Student: How does a binder grip a surface where small hydrophobic side chains and an exposed strand lie among charged residues? The target is a nucleotidyltransferase family protein from Aquabacterium, possibly one domain of it.

Target sequence: MSGQAASSSGRVVGLVLAAGSSRRFGADKRQALLPGGDTLLDTVLRTQRAVLQTVLVVTPLEDDFADQACRRHQALRVPCPQAAQGMGRSLAAGLLAAQALDPSPDAVLLALADMPGVQADTLVALLSRFHATGHAVMPVYLGGPGHPRVLPRGIWPALMALSGDEGARHAVDWRQAEKVDVSDAGVLLDVDTPQDLAALG

Starting minibinder, 75 residues: MKYKSYDFAELLYEYLEKSLKKQGYSLDEFLEWDPDDEKDLEIFKKVISSFFNLKDTESVKFAFEYFKELVKKER

Predicted starting complex, target first:
Amino acid sequence: MSGQAASSSGRVVGLVLAAGSSRRFGADKRQALLPGGDTLLDTVLRTQRAVLQTVLVVTPLEDDFADQACRRHQALRVPCPQAAQGMGRSLAAGLLAAQALDPSPDAVLLALADMPGVQADTLVALLSRFHATGHAVMPVYLGGPGHPRVLPRGIWPALMALSGDEGARHAVDWRQAEKVDVSDAGVLLDVDTPQDLAALG
Amino acid sequence: MKYKSYDFAELLYEYLEKSLKKQGYSLDEFLEWDPDDEKDLEIFKKVISSFFNLKDTESVKFAFEYFKELVKKER
Repeated sequence: MSGQAASSSGRVVGLVLAAGSSRRFGADKRQALLPGGDTLLDTVLRTQRAVLQTVLVVTPLEDDFADQACRRHQALRVPCPQAAQGMGRSLAAGLLAAQALDPSPDAVLLALADMPGVQADTLVALLSRFHATGHAVMPVYLGGPGHPRVLPRGIWPALMALSGDEGARHAVDWRQAEKVDVSDAGVLLDVDTPQDLAALG
Repeated sequence: MKYKSYDFAELLYEYLEKSLKKQGYSLDEFLEWDPDDEKDLEIFKKVISSFFNLKDTESVKFAFEYFKELVKKER
């Protein structure tokens, strides 16, 4: 049997959104290689799996690259048929899949596949704050709020109601989220262009 | 429950198909249902209650549309 009821309030699974557009990158940026030879997606998954036992990865419906990456890192691929409609649809698909897990988790650690610089120590810090408070958690680097973020189960219905059809976000009052000061610049660093990738190397 | 497949779509598809069959429906019948029809939405909500605890109408509608797209692509 799983842990006691008191300890079960903290079960968190990883949720990596990997169905985003690479329009400004000119190619599938998830496959772009970092100086160490890993792809962006491999790097994100390795960090997640170093800390979390279960990681869900939201991808386009047909995605052989992501399927192979999930196999390498023992992550679970979640197809999103509506991925072209925006990140809100990808998030909703991931939250739906999280609810199908047995046992269903108390939160997800939401990470973006285009942010390969986030360190495992940052994930640990965010999870520790969630376990202590039960609230949503975000990292802050030099005053800038970043990713990944812990999203407790209680806010998932509001997040799933987001269509992604408009940029307006009403689901979470981030001003009330627990903020964790970190020394990890990677929480603000997303890769959108080849220049961004070159700057990492 | 242990996950042997790294493609979670197969698990979700199997859950849906099994739950539909338990309620006396087929995937073909499900594809004919309308997410905006109140009766179809209530039937669908009952079908998924065995593996989801979705409480609000918008989340149920999202799941309904999600599964319709998943079933269409897998067939």

Tutor: It has to cover nonpolar surface while accommodating the polar groups around it. All structures and outcomes here are computed, so experiments could tell a different story.

Student: Each round starts from the best design so far, the baseline. What does the binder substitution F62W do?

Tutor: It is strongly disfavored by the calculation. Phe62, in the binder's fourth helix, rests against target Arg89, Ala92, Ala93 and Leu96. With tryptophan, no reliable binding arrangement emerges, perhaps because the larger ring does not fit.

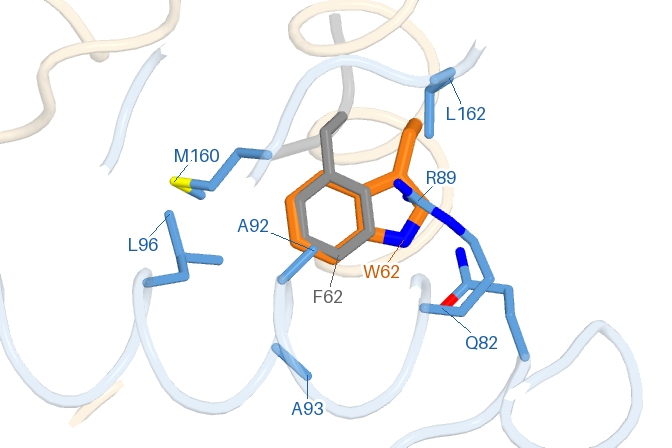
F62W near target Arg89, Ala92, Ala93 and Leu96, with the old side chain gray, the new one orange and target residues blue. Dashes in these pictures mark polar contacts in a single prediction; the text follows the consensus of the predictions, so the two can differ.

Student: What about K45M with K73W?

Tutor: The pair is predicted to boost binding and becomes the baseline. In helix 4, Lys73 touches target Leu61, whereas Trp73 also lies against Glu62 and hydrogen bonds to it. Binder position 45, in helix 3, has no lasting contact either way, so tryptophan is the likelier contributor, though its effect is not isolated.

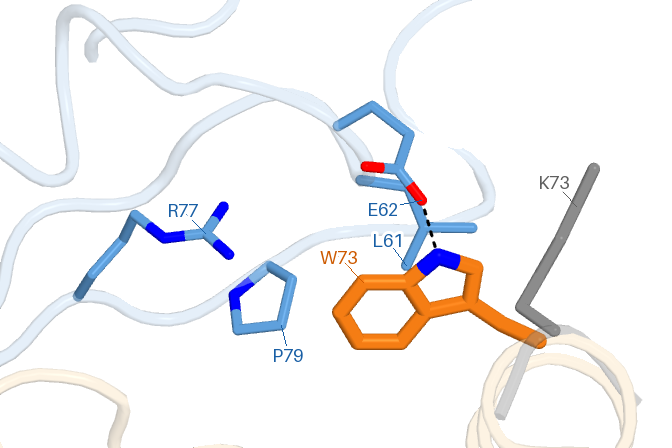
K73W beside target Leu61 and Glu62.

Student: And F62M with W73N?

Tutor: That comes out behind in the prediction. Met62 keeps the phenylalanine's current contacts with target Arg89, Ala92 and Met160 but loses Ala93. Asn73 retains target Leu61 and gives up Glu62. Losing either aromatic ring could be responsible.

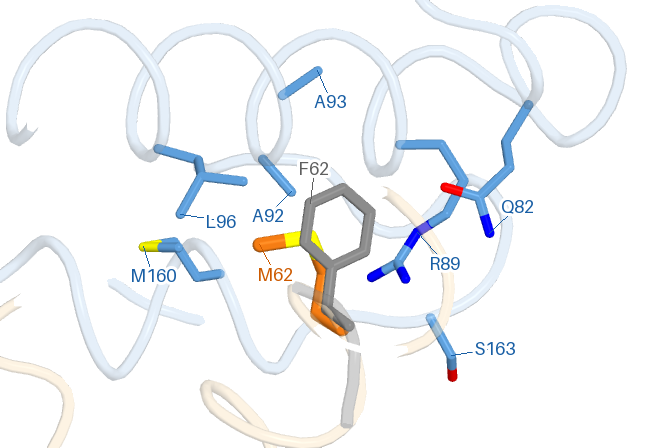
F62M among target Arg89, Ala92, Ala93 and Met160.

Student: How do D7N and Y13L fare?

Tutor: They are favored by the calculation, and both carry forward. The binder's loop residue Asp7 forms a salt bridge with target Arg77 but sits near the negative Asp67. Neutral Asn7 only grazes these and Pro79, so relief of repulsion may outweigh the lost bridge. Position 13, in binder helix 1, has no persistent contact before or after, but could contribute indirectly.

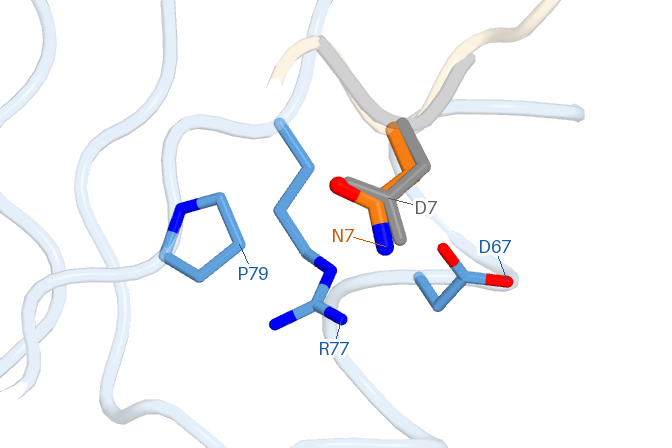
D7N near target Asp67, Arg77 and Pro79.

Student: What happens with K55E?

Tutor: Predicted binding is essentially unchanged, and the baseline stays. In this binder loop, glutamate reaches target Pro157 where lysine has no regular partner, but the contact brings no evident benefit.

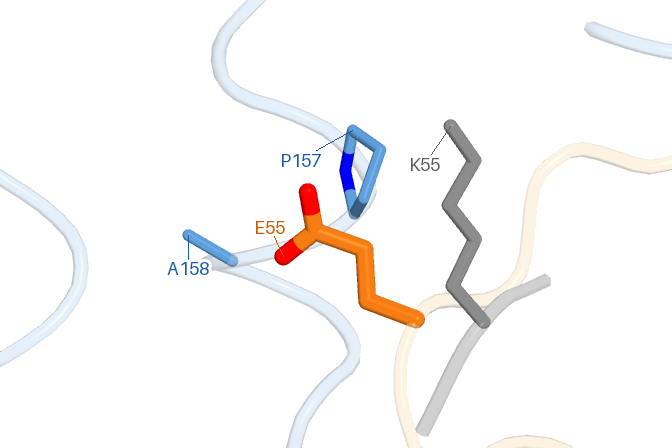
K55E beside target Pro157 and Ala158.

Student: And N7Q?

Tutor: It is expected to hurt. Gln7 loses the asparagine's light contacts, and its binder neighbors Tyr6 and Phe8 lose their backbone hydrogen bonds to target Arg77. The extra methylene seems to unsettle pairing with the target strand.

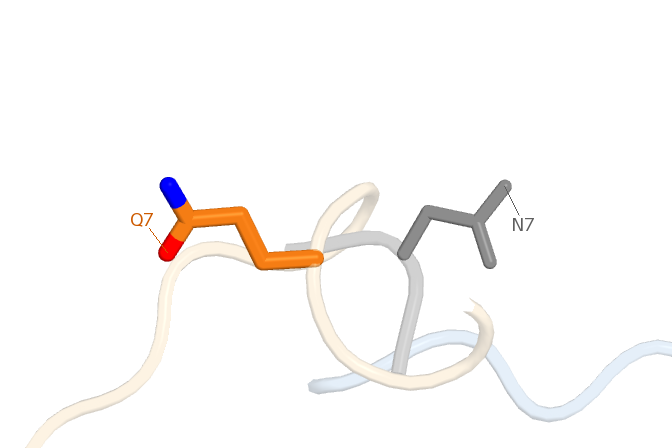
N7Q, with the old binder superimposed on the new pose.

Student: What about changing those neighbors, with Y6R and F8H?

Tutor: That design is predicted to bind more weakly. Tyr6 lies against target Arg71 and Gln74, while Arg6 merely brushes Asp67. Phe8 nestles among target Leu76, Val78, Ala97, Ala100 and Leu101. His8 gains Leu56 and a hydrogen bond to the Ala97 backbone, but leaves Leu76 and Ala100. Both positions lose backbone pairing with target Arg77, suggesting that one or both original side chains hold this segment in register.

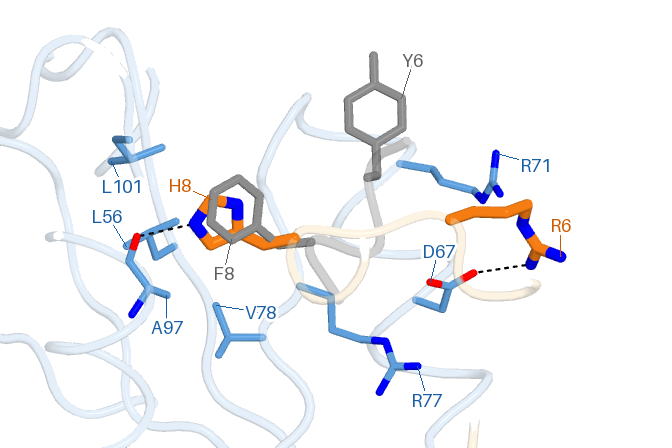
Y6R and F8H near target Asp67, Arg71, Arg77, Val78 and Ala97.

Student: What does F52A do?

Tutor: It comes out ahead in the prediction and joins the baseline. The binder's loop residue Phe52 touches target Leu96, Gln99 and Ala100, while alanine keeps only Ala100. However, binder Leu54, Ser59 and Phe62 now meet target Gln99, Met160 and Leu96, respectively, although helix 1 loses some contacts. The bulky ring may have kept other residues from settling onto the surface.

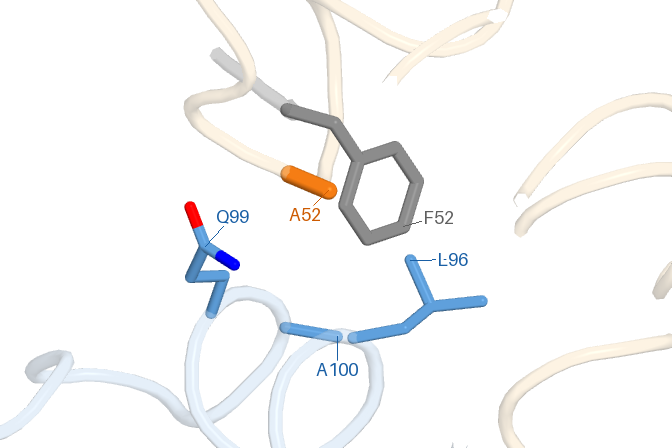
F52A facing target Leu96, Gln99 and Ala100.

Student: How about S59Q with L70V?

Tutor: Together they are predicted to diminish binding. In helix 4, Gln59 adds target Pro157 to serine's Met160 contact, and Val70 rests on target Pro81, whereas leucine skims Pro81 and Leu61. These contacts do not explain the decline.

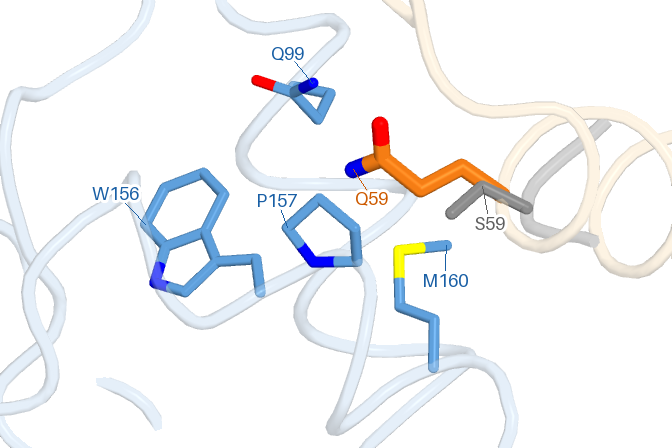
S59Q near target Pro157 and Met160.

Student: And K55E combined with E58D?

Tutor: The prediction is about level, so neither is kept. Glu55 gains a faint contact with target Arg153. In helix 4, Asp58 sits against target Ala161, which glutamate only grazes. Both positions appear peripheral.

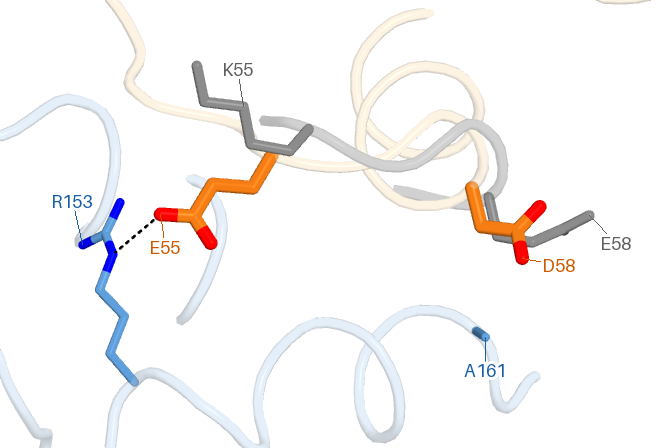
K55E and E58D with target Arg153 and Ala161.

Student: What follows from A52E and E69D?

Tutor: The design is predicted to bind much more weakly. Glu52 trades target Ala100 for a salt bridge with Arg153, and binder Leu54 loses target Gln99. Position 69, in helix 4, touches target Pro81 either way. The new charge may pull the loop out of place, but the shorter Asp69 could also matter.

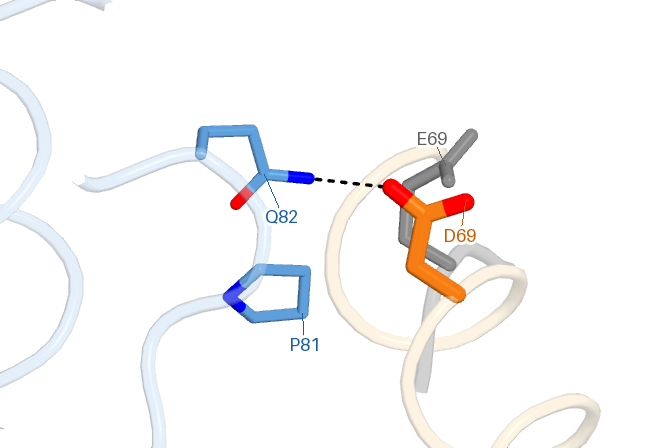
E69D beside target Pro81 and Gln82.

Student: What about Y66Q with L70W?

Tutor: The calculation disfavors them. Tyr66, in helix 4, hydrogen bonds to the target's Pro79 backbone and covers Pro81, Ala93 and Leu96. Gln66 keeps only Leu96. Trp70 takes over that hydrogen bond and meets target Val78, Pro81 and Leu96, but binder Phe8 loses Val78. Apparently a ring supplied from another position is an incomplete replacement.

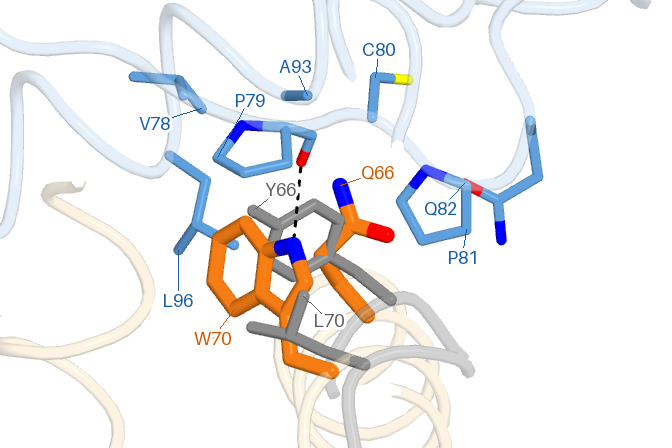
Y66Q and L70W near target Val78, Pro79, Pro81, Ala93 and Leu96.

Student: And E10D?

Tutor: It leaves predicted binding about the same and is not adopted. Neither acid at this helix 1 position holds a contact with the target, which probably explains the indifference.

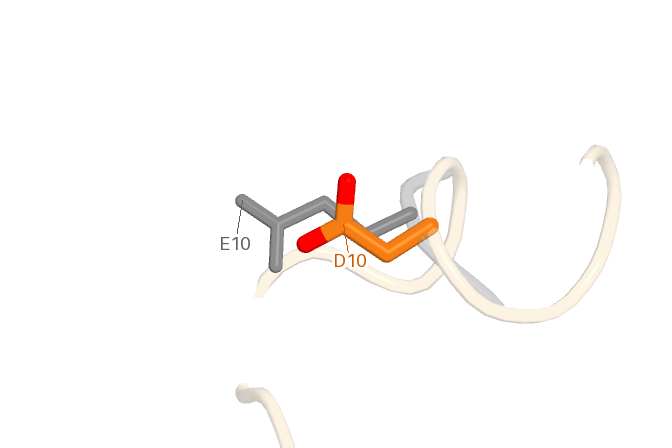
E10D, with no target residue near enough to draw.

Student: How do Y15H and I48Q fare?

Tutor: They roughly tie with the baseline in the calculation, so it stands. Either ring at position 15, in helix 1, just brushes target Ala100, and neither residue at position 48, in helix 3, engages the target consistently.

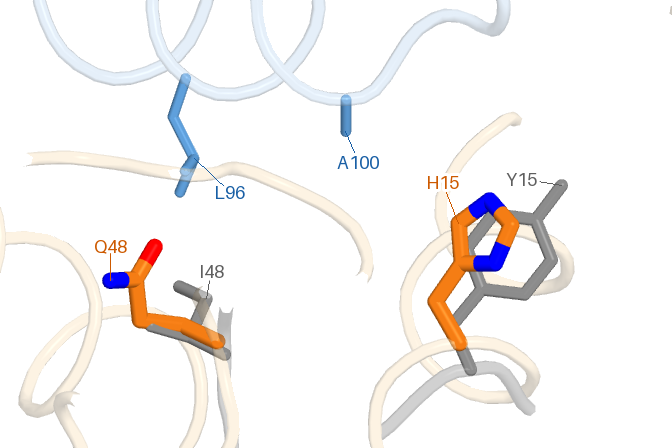
Y15H and I48Q with target Leu96 and Ala100.

Student: What does K55E do alone on this baseline?

Tutor: Again it is expected to make little difference, and Lys55 stays. Glutamate makes glancing contacts with target Arg153 and Pro157 that lysine lacks, but forms no salt bridge.

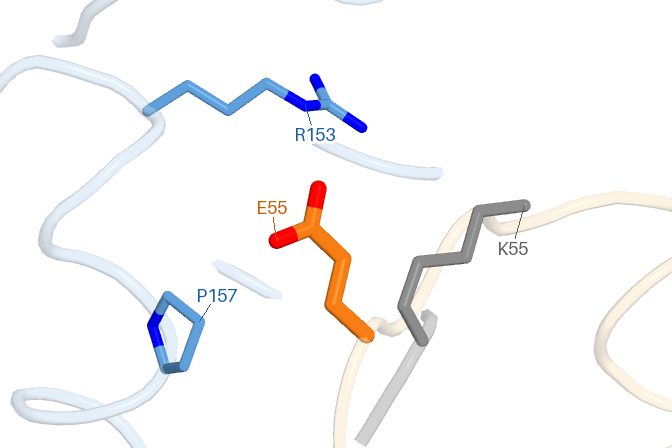
K55E near target Arg153 and Pro157.

Student: And F8V with Y66L?

Tutor: They come out far behind in the prediction. Val8 keeps target Leu76, Val78 and the Arg77 backbone pairing, but no longer reaches Ala97, Ala100 or Leu101. Leu66 keeps target Pro81 and Ala93 while losing Leu96 and the Pro79 hydrogen bond. Hydrophobicity alone seems insufficient, though the cost cannot be divided between the substitutions.

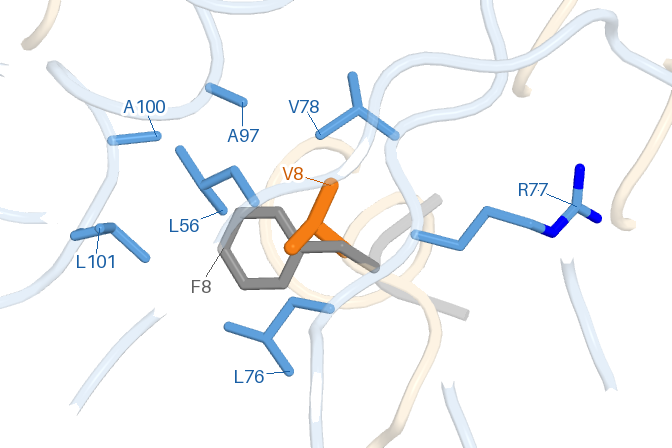
F8V among target Leu76, Val78, Ala97, Ala100 and Leu101.

Student: What about N7F with F51Y?

Tutor: These are predicted to diminish binding sharply. Phe7 lacks even the asparagine's light contacts. In helix 3, Phe51 skims target Gln99 and Ala100, whereas Tyr51 presses on Leu96 and Ala100 and hydrogen bonds to the Leu96 backbone. Meanwhile, binder Leu54 and Phe62 lose target Gln99 and Leu96, respectively. Tyrosine may crowd them out, or phenylalanine may suit position 7 poorly.

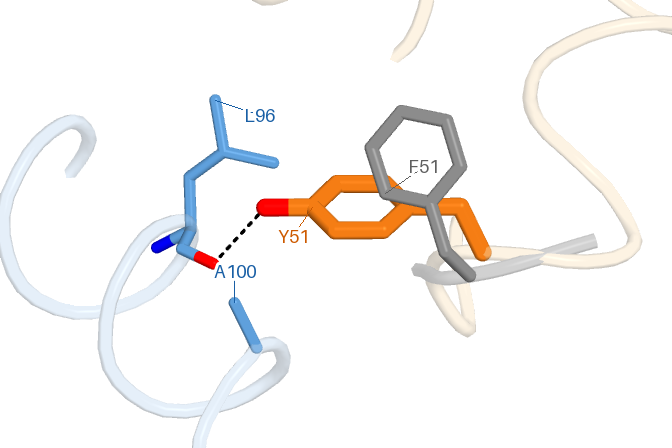
F51Y near target Leu96 and Ala100, with the old binder superimposed on the new pose.

Student: Which design is best overall?

Tutor: The one carrying D7N, Y13L, K45M, F52A and K73W. It is predicted to bind far more tightly than the start, with a confidently modelled interface.

Final sequence: MKYKSYNFAELLLEYLEKSLKKQGYSLDEFLEWDPDDEKDLEIFMKVISSFANLKDTESVKFAFEYFKELVKWER

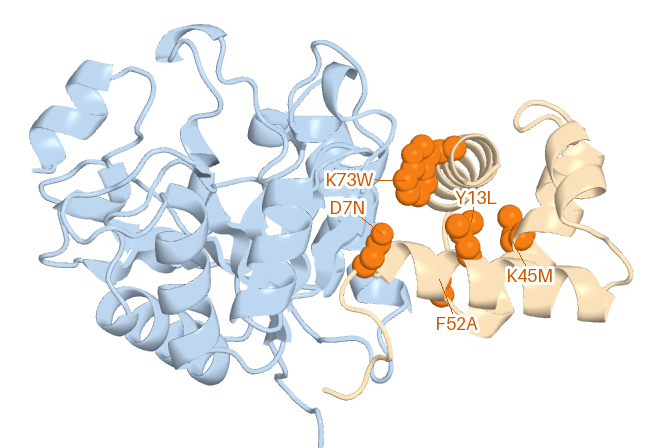
The final complex, with the target pale blue, the binder pale orange and side chains that differ from the start as orange spheres.

Student: So what does this target want from a binder?

Tutor: The predictions favor backbone pairing supported by aromatic side chains. Binder Tyr6 and Phe8 pair with target Arg77, while the Phe8 ring spans the patch from Leu76 and Val78 to Leu101. Along helix 4, they favor Phe62 over target Ala92 and Ala93, plus rings that can also hydrogen bond: Tyr66 to the target's Pro79 backbone and Trp73 to its Glu62. Much of this evidence comes from paired substitutions.

Elsewhere on the binder, they favor a compact, neutral asparagine at 7 and a small alanine at 52, while positions 10, 55 and 58 tolerate the substitutions tried. They argue against tryptophan at 62, longer side chains at 7, giving up the aromatics at 8 and 66, and probably added bulk or charge around 51 and 52. A new contact is not expected to help if it displaces a better one.